Target, a bacterial DUF4258 domain-containing protein (possibly a single domain of it): MKIKFSFHAIERIKERGIEKSIIFDAIASPDKMETSSVKSDRFLFKKIYFNLQHKRDHLLIIVCEKEEDVLKVITIIDTSKISKHF

Starting nanobody (VHH): QVQLQESGGGLVQPGGSLRLSCAASGSIRSIFLQGWYRQTPGNQRELVATITSDGESNYADSLKGRFTISRENAENTVYLQMNSLKPEDTAIYYCKYILLTSSGELKNYWGQGTQVTVSS

This is the structural model for those sequences.
Amino acid sequence: MKIKFSFHAIERIKERGIEKSIIFDAIASPDKMETSSVKSDRFLFKKIYFNLQHKRDHLLIIVCEKEEDVLKVITIIDTSKISKHF
Amino acid sequence: QVQLQESGGGLVQPGGSLRLSCAASGSIRSIFLQGWYRQTPGNQRELVATITSDGESNYADSLKGRFTISRENAENTVYLQMNSLKPEDTAIYYCKYILLTSSGELKNYWGQGTQVTVSS
């Protein structure tokens, strides 16, 4: 398996009601992809999307760790504070 | 270096079928995610489908069950089977890869695009 979701990430996605297609779109076509300054095997996939429930743009951040040939989704962050976190 | 080669686009009548292919070559260690996007003039690229290396597929919510993404295990190739095509499916279709290069870098690549035209 090359992409795995942690239990915490699955719980956060369900809690926020984010469709799987939006998650994979953020990984496949991010607006920005960064490495963590603290941990070099950690990657952030950032995607601005329109949140239908709140009727405004949100920033989705997919937090991943790379271990050899596996990309593990550790958690997601979903925030309306786009300029603060982008 | 990694190169993507798309094929299988073209002109088809409404109700017809096409199968798109996208093969990756070059210095690839492993593939994490493959996908298909489409774009009409004046619009942003929109998600069609993604597939993980272990075969989990996800589709854009707006698509009906007319499209199927698949992959070839040994050949670094992703496919999009498009059935019951409609004029609104007319677009340039792009493949997308998220992968690990042989040097260990996480990279993403877009294909060049292949035109699909659905018209009588």
């Amino acid at each position: 398996m090359k992409i795995k979701f942690s239990f915490h990430a699955i719980e956060r996605i369900k809690e926020r009601g984010i469709e799987k297609s939006i998650i994979f779109d953020a990984i496949a076509s991010p607006d920005k992809m960064e490495t963590s300054s603290v941990k070099s095997d950690r990657f952030l996939f950032k995607k601005i999307y329109f949140n239908l429930q709140h009727k405004r743009d949100h920033l989705l951040i997919i937090v991943c760790e790379k271990e050899e040939d596996v990309l593990k989704v550790i958690t997601i962050i979903d925030t309306s504070k786009i300029s603060k976190h982008f | 270096q990694v190169q993507l080669q798309e094929s299988g686009g073209g002109l088809v009548q409404p109700g017809g079928s096409l199968r798109l292919s996208c093969a990756a070559s070059g210095s690839i260690r492993s593939i994490f995610l493959q996908g298909w996007y489409r774009q009409t003039p004046g619009n942003q690229r929109e998600l069609v489908a993604t597939i993980t290396s272990d075969g989990e597929s996800n589709y854009a919510d707006s698509l009906k069950g007319r499209f199927t993404i698949s992959r070839e295990n040994a050949e670094n190739t992703v496919y999009l089977q498009m059935n019951s095509l409609k004029p609104e499916d007319t677009a340039i279709y792009y493949c997308k890869y998220i992968l690990l290069t042989s040097s260990g870098e996480l990279k993403n690549y877009w294909g060049q695009g292949t035109q699909v035209t659905v018209s009588s």

The site comprised a helical stretch of the target (Lys20, Ser21, Phe24, Asp25, Ile27, Ala28), neighboring strand residues (including Ile3, Phe43, Lys66 and Leu71), and loops around the N-terminus, Ser29 and Asp69. In the starting model, the nanobody's CDR1 lay against the N-terminal segment, the Asp69 loop and the helix. CDR2 covered Phe24 and Lys20, CDR3 reached Ala28, Phe43 and Lys66, and framework residues met Ser21, Asp25 and Ser29.

Residues are numbered sequentially along each chain, without an antibody numbering scheme. All structures and effects on binding described here were inferred by computation, and none was measured. Each variant was made from, and compared with, the best design up to that point, termed the incumbent.

## Variant 1: I31L

With I31L in CDR1, predicted affinity fell sharply. Ile31 had only grazed the target's Lys2, yet the leucine variant could not be placed reliably on the target. So marginal a contact did not explain the loss. Isoleucine branches closer to the backbone than leucine does, and may have helped set the shape of the loop.

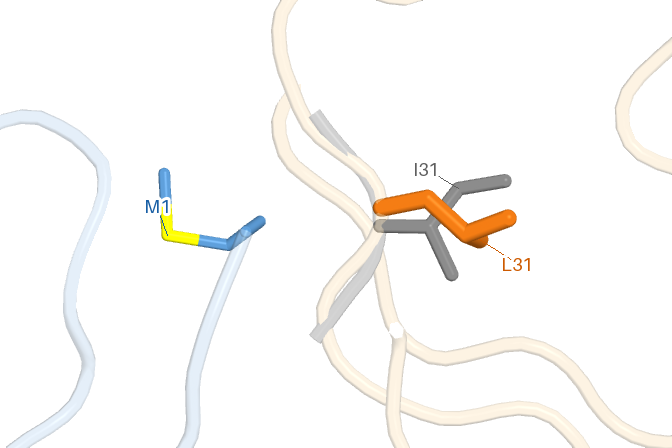
Close-up of I31L near target Met1, with the old side chain in gray, the new one in orange and the target in blue. Dashes in these pictures mark polar contacts in a single prediction; some don't hold up in repeat predictions, and the text doesn't count them.

## Variant 2: K96R

K96R, at the base of CDR3, was predicted to impair binding severely. Lys96 had donated a hydrogen bond to the backbone of the target's Ala28, and no dependable complex emerged with arginine. The positive charge was conserved, which suggested that the longer, flat guanidinium group fitted poorly where lysine's compact amine had met the end of the helix.

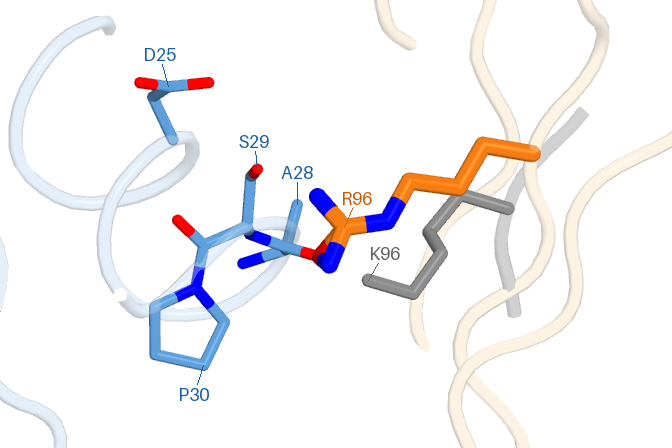
Close-up of K96R with target Asp25, Ala28, Ser29 and Pro30.

## Variant 3: T52V

Predicted affinity decreased greatly with the CDR2 mutation T52V. Thr52 had rested against the target's Phe24, whereas the valine variant lacked a credible binding mode. Valine is nearly the same shape but has a methyl in place of the hydroxyl. That hydroxyl may have supported the CDR2 turn, although the target contacts did not show its role.

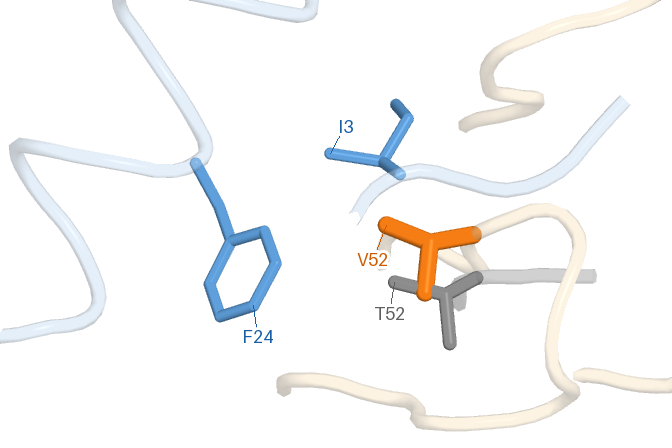
Close-up of T52V with target Ile3 and Phe24.

## Variant 4: L99F

L99F in CDR3 was predicted to improve binding. Neither leucine nor phenylalanine made a persistent contact with the target. Elsewhere, the binder's Asn58 gained packing against target Ser21, and Lys96 against target Ala28. The effect was therefore probably indirect, with the larger ring perhaps bracing the nanobody's own loops. This variant became the incumbent.

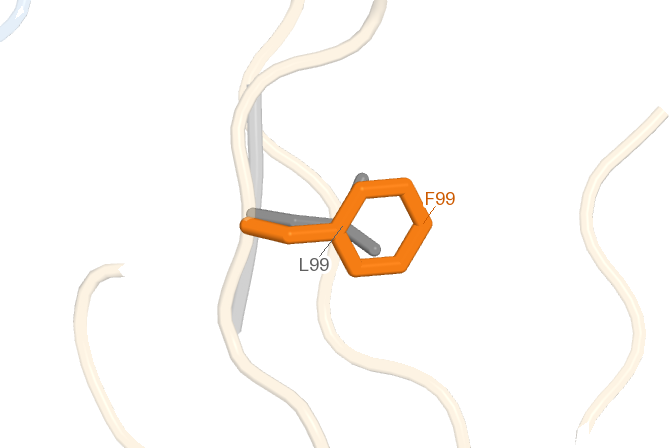
Close-up of L99F, with no target residue near enough to be drawn.

## Variant 5: I98V

Predicted affinity rose with I98V, also in CDR3. Valine kept the contact that isoleucine had made with the target's Ala28, and the binder's Leu106 newly reached target Phe45. Removing one carbon may have let CDR3 settle closer to the target while preserving a nonpolar partner for the alanine. The mutation was carried forward with L99F.

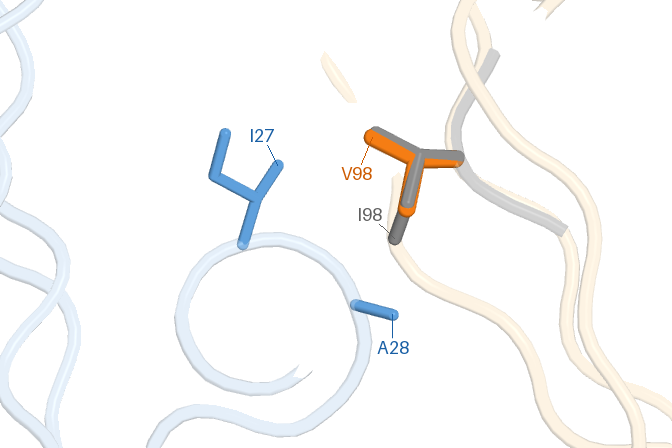
Close-up of I98V with target Ile27 and Ala28.

## Variant 6: I31G

The CDR1 mutation I31G produced a large fall in predicted affinity. The light touch of Ile31 on target Lys2 gave way to an equally faint one on Met1. In CDR2, Ser53 gained packing with Met1, but Asn58 lost its contacts with target Lys20 and Ser21. These distant changes, together with the leucine result, suggested that Ile31 helped position the binding loops.

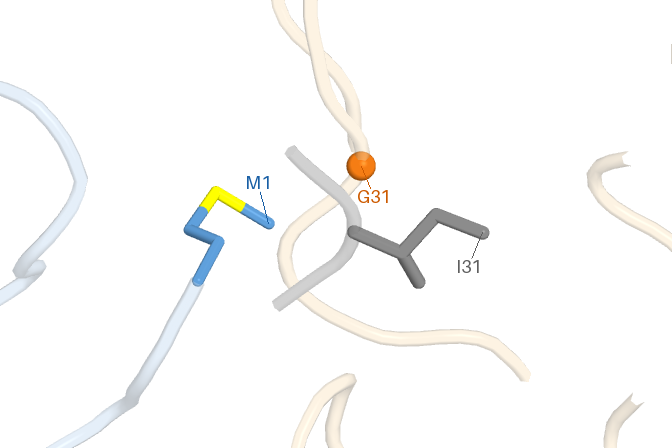
Close-up of I31G with target Met1.

## Variant 7: F32G

F32G in CDR1 left predicted affinity essentially unchanged. Phe32 had nestled among the target's Lys2, Ile3, Asp69, Val70 and Leu71, whereas glycine merely brushed Met1, and the nanobody shifted on the target. The salt bridge from binder Arg29 to Asp69 disappeared, as did the packing of Leu33 against target Phe24 and Ile27.

In exchange, the binder's Ile31 formed a backbone-to-backbone hydrogen bond with Met1, Leu33 moved against Met1, and Thr52 met Ile3. This alternative arrangement apparently compensated for the missing ring, so the result did not show that Phe32 was idle in the original one. The incumbent was retained.

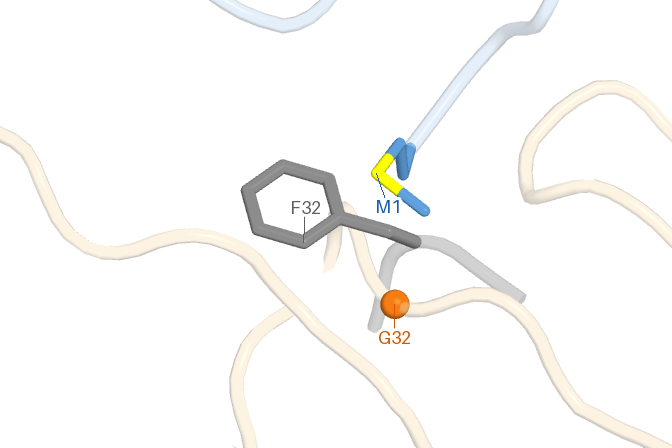
Close-up of F32G with target Met1, the old binder being superimposed on the new pose.

## Variant 8: L106S

Predicted affinity dropped steeply when CDR3 carried L106S. Leu106 had lain against the target's Phe43 and Phe45, and with serine the position of the nanobody became uncertain. A short, polar side chain would cover little of these aromatic rings, so the loss of a hydrophobic anchor was the likely cause.

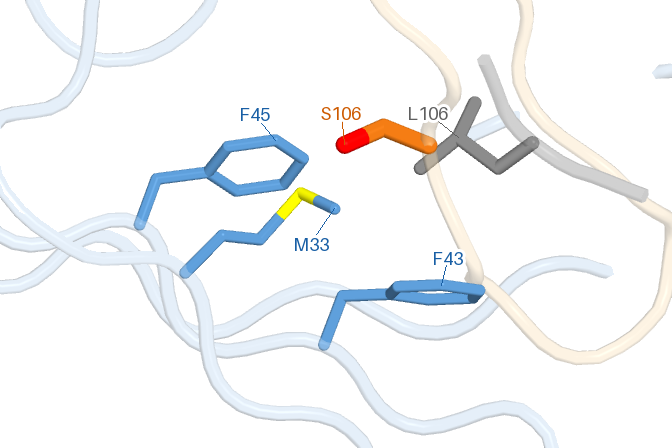
Close-up of L106S with target Met33, Phe43 and Phe45, the variant being superimposed on the earlier design's pose.

## Variant 9: L33W

L33W in CDR1 was predicted to impair binding greatly. Leu33 had occupied a nonpolar patch formed by the target's Ile3, Phe24, Ile27 and Ala28. The tryptophan variant yielded no trustworthy complex. Although the indole is also hydrophobic, it was probably too large and rigid for a space that leucine already filled.

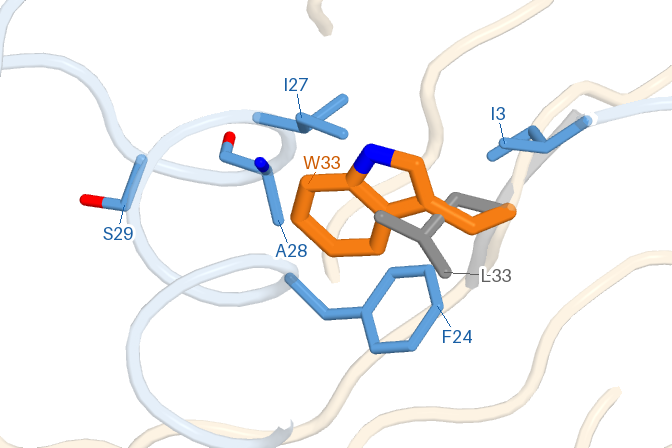
Close-up of L33W with target Ile3, Phe24, Ile27, Ala28 and Ser29, the variant being superimposed on the earlier design's pose.

## Variant 10: G104T

A large decrease in predicted affinity followed G104T in CDR3. The backbone of Gly104 had accepted a hydrogen bond from the target's Lys66, but the threonine variant had no well-defined placement. Glycine permits backbone angles that are unfavorable for a β-branched residue, so threonine may have distorted the turn or crowded the approach to the lysine.

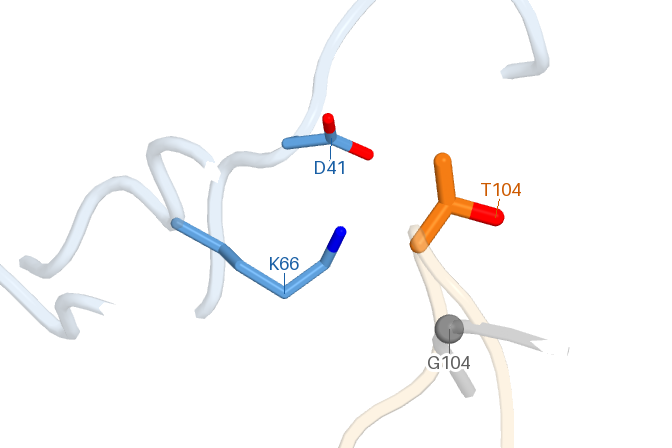
Close-up of G104T with target Asp41 and Lys66, the variant being superimposed on the earlier design's pose.

## Variant 11: L100G

Predicted affinity fell with L100G in CDR3. Leu100 had packed against the target's Lys66, which glycine scarcely reached. The binder's Phe32 and Leu106 picked up contacts with Lys66, and Ser53 regained a hydrogen bond to the backbone of target Lys2, but these did not offset the change. Glycine may have made the loop too flexible, although this variant could not separate that effect from the lost packing.

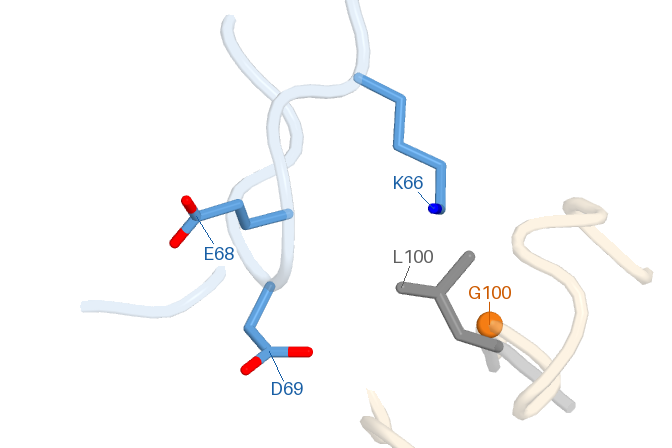
Close-up of L100G with target Lys66, Glu68 and Asp69.

## Variant 12: N108Q

With N108Q in CDR3, predicted affinity increased. Asn108 had formed a hydrogen bond to the backbone of the target's Ile27. Glutamine preserved that bond and also packed against target Pro30. The extra methylene seemed to provide nonpolar contact with the proline ring while leaving the amide within reach of its partner. The new incumbent carried L99F, I98V and N108Q.

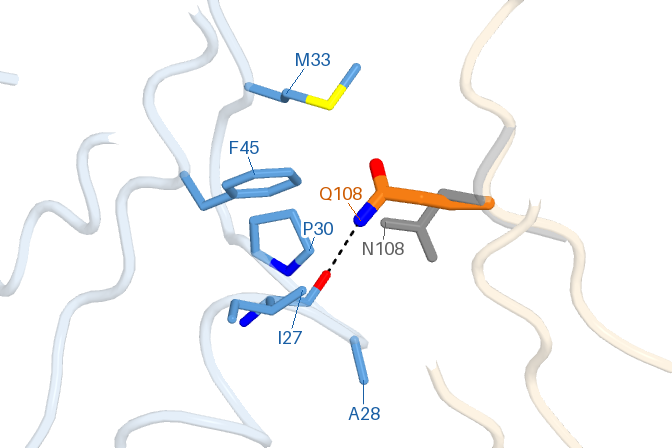
Close-up of N108Q with target Ile27, Ala28, Pro30, Met33 and Phe45.

## Variant 13: I31L

I31L, now made in this later background, was predicted to impair binding, though less severely than before. Leucine lost even the slight contact of Ile31 with target Lys2. CDR1 also let go of the target's Asp69, losing the Arg29 salt bridge and the packing by Ser30 and Phe32. Phe32 instead reached target Ile27, while the binder's Tyr37 and Lys96 formed hydrogen bonds to target Ser29. The changes in neighboring residues supported a loop-shaping role for isoleucine.

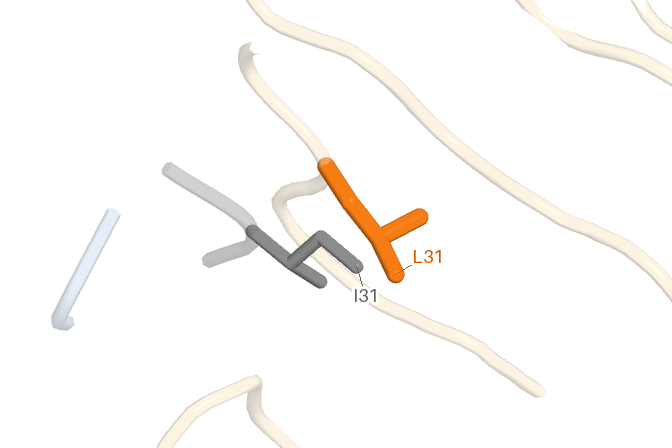
Close-up of I31L in the later design, with no target residue near enough to be drawn.

## Variant 14: L106I

Predicted affinity held about level with L106I in CDR3. In the incumbent, Leu106 contacted the target's Met33, Phe43, Phe45 and Leu71. Isoleucine kept Met33 and Phe43 but exchanged Phe45 and Leu71 for Lys66, and the binder's Ser30 moved from target Asp69 to Lys2. Set beside the serine result, this suggested that the patch needed hydrophobic bulk but tolerated different branching. Leucine was kept.

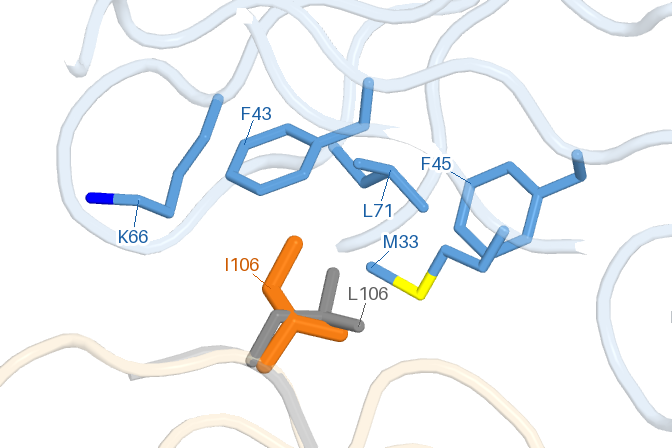
Close-up of L106I with target Met33, Phe43, Phe45, Lys66 and Leu71.

## Variant 15: Y59E

Y59E, at the end of CDR2, lowered predicted affinity by a wide margin. Tyr59 had only skimmed the target's Ser21. Glutamate lightly touched both Ser21 and target Glu19, and the nanobody was displaced. Arg29, Ser30 and Phe32 of the binder all lost contact with target Asp69. New packing of Phe32 against Ile27, and hydrogen bonds from Tyr37 to target Ser29 and between Asp61 and target Glu19, did not compensate. Repulsion from Glu19 or loss of the ring's packing within the nanobody could have been responsible.

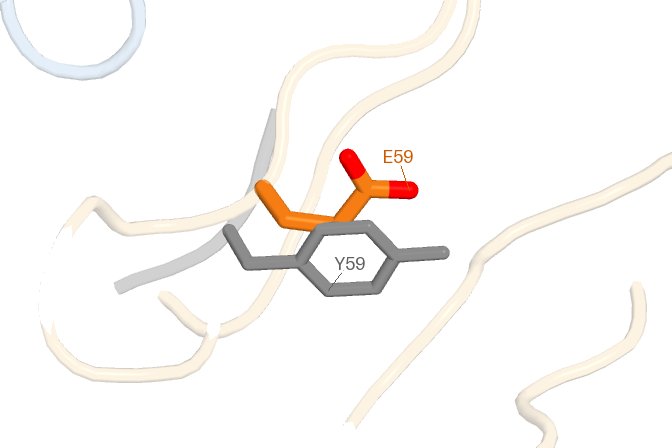
Close-up of Y59E, with no target residue near enough to be drawn.

## Variant 16: L100S

L100S in CDR3 made little difference to predicted affinity. Serine gave up leucine's packing against target Lys66 and made no lasting contact of its own. The binder's Phe32 gained Lys66 and Gln108 gained target Phe45, while Leu47 lost target Ser21 and Val98 lost target Ala28. The leucine contact thus appeared dispensable, and the earlier glycine penalty more likely reflected backbone flexibility, although the two backgrounds differed by N108Q. The mutation was not adopted.

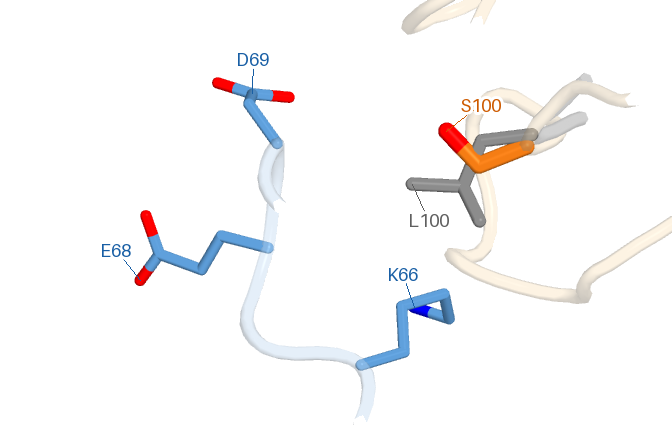
Close-up of L100S with target Lys66, Glu68 and Asp69.

## Variant 17: Y59F

No appreciable change in predicted affinity accompanied Y59F at the end of CDR2. Phenylalanine grazed the target's Ser21 just as tyrosine had, and the other contacts persisted. The hydroxyl therefore seemed unnecessary, and the glutamate result was better attributed to the missing ring, the added charge or both. The incumbent kept its tyrosine.

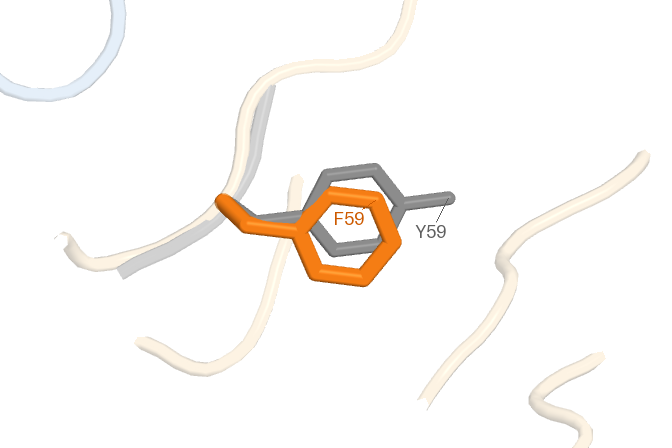
Close-up of Y59F, with no target residue near enough to be drawn.

## Variant 18: T52M

Predicted affinity fell heavily with T52M in CDR2. Threonine had packed against the target's Phe24, and methionine left the complex without a reliable arrangement. Its length may have added crowding, but the similarly poor result with valine argued against size alone. Both replacements removed the hydroxyl, which pointed to a need for a small polar residue.

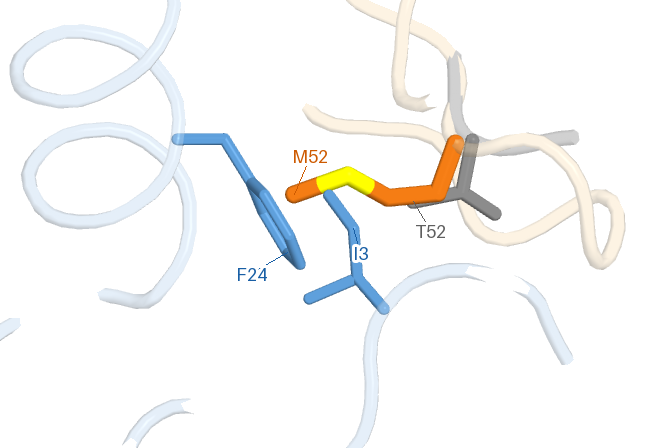
Close-up of T52M with target Ile3 and Phe24, the variant being superimposed on the earlier design's pose.

## Final design

The best design overall was variant 12, which combined I98V, L99F and N108Q, all in CDR3. Its predicted affinity was far higher than that of the starting nanobody, and its interface was modelled with confidence.

Final sequence: QVQLQESGGGLVQPGGSLRLSCAASGSIRSIFLQGWYRQTPGNQRELVATITSDGESNYADSLKGRFTISRENAENTVYLQMNSLKPEDTAIYYCKYVFLTSSGELKQYWGQGTQVTVSS

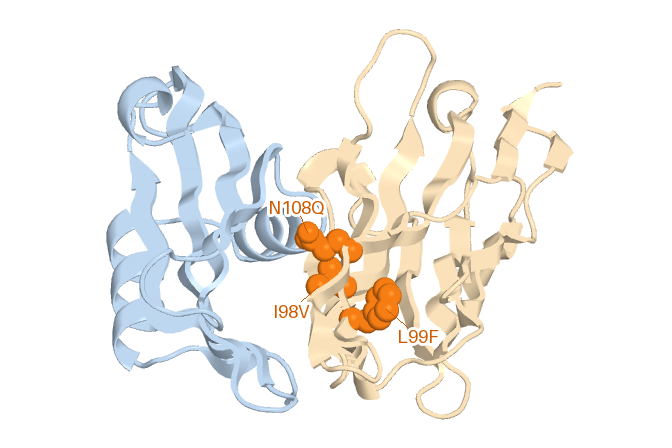
The whole final complex, with the target in pale blue, the binder in pale orange and the side chains that differ from the start as orange spheres.

## What the predictions favored

The predictions favored medium-sized aliphatic side chains on two hydrophobic patches of the target. Binder Leu33 suited the patch of Ile3, Phe24, Ile27 and Ala28, while leucine or isoleucine at binder position 106 suited the one around Met33 and Phe43. Near the end of the target helix, they favored a compact valine at 98 against Ala28, lysine at 96 bonded to the Ala28 backbone, and glutamine at 108 spanning the Ile27 backbone and Pro30. Thr52 against target Phe24 and Gly104 beside target Lys66 were best left in place. Salt bridges from binder Arg29 to Asp69 and from Glu56 to Lys20 flanked the final interface, but neither residue was mutated.

Positions with little or no target contact also mattered, with preferences for isoleucine at 31, an aromatic ring at 59 and phenylalanine at 99. Conversely, Leu100 could give way to serine, and Phe32 to glycine in a shifted arrangement, at little predicted cost. The models disfavored bulkier residues at 33, 96 and 104, a small polar residue at 106, nonpolar replacements at 52, leucine or glycine at 31, glycine at 100, and an acidic side chain at 59 near the target's Glu19.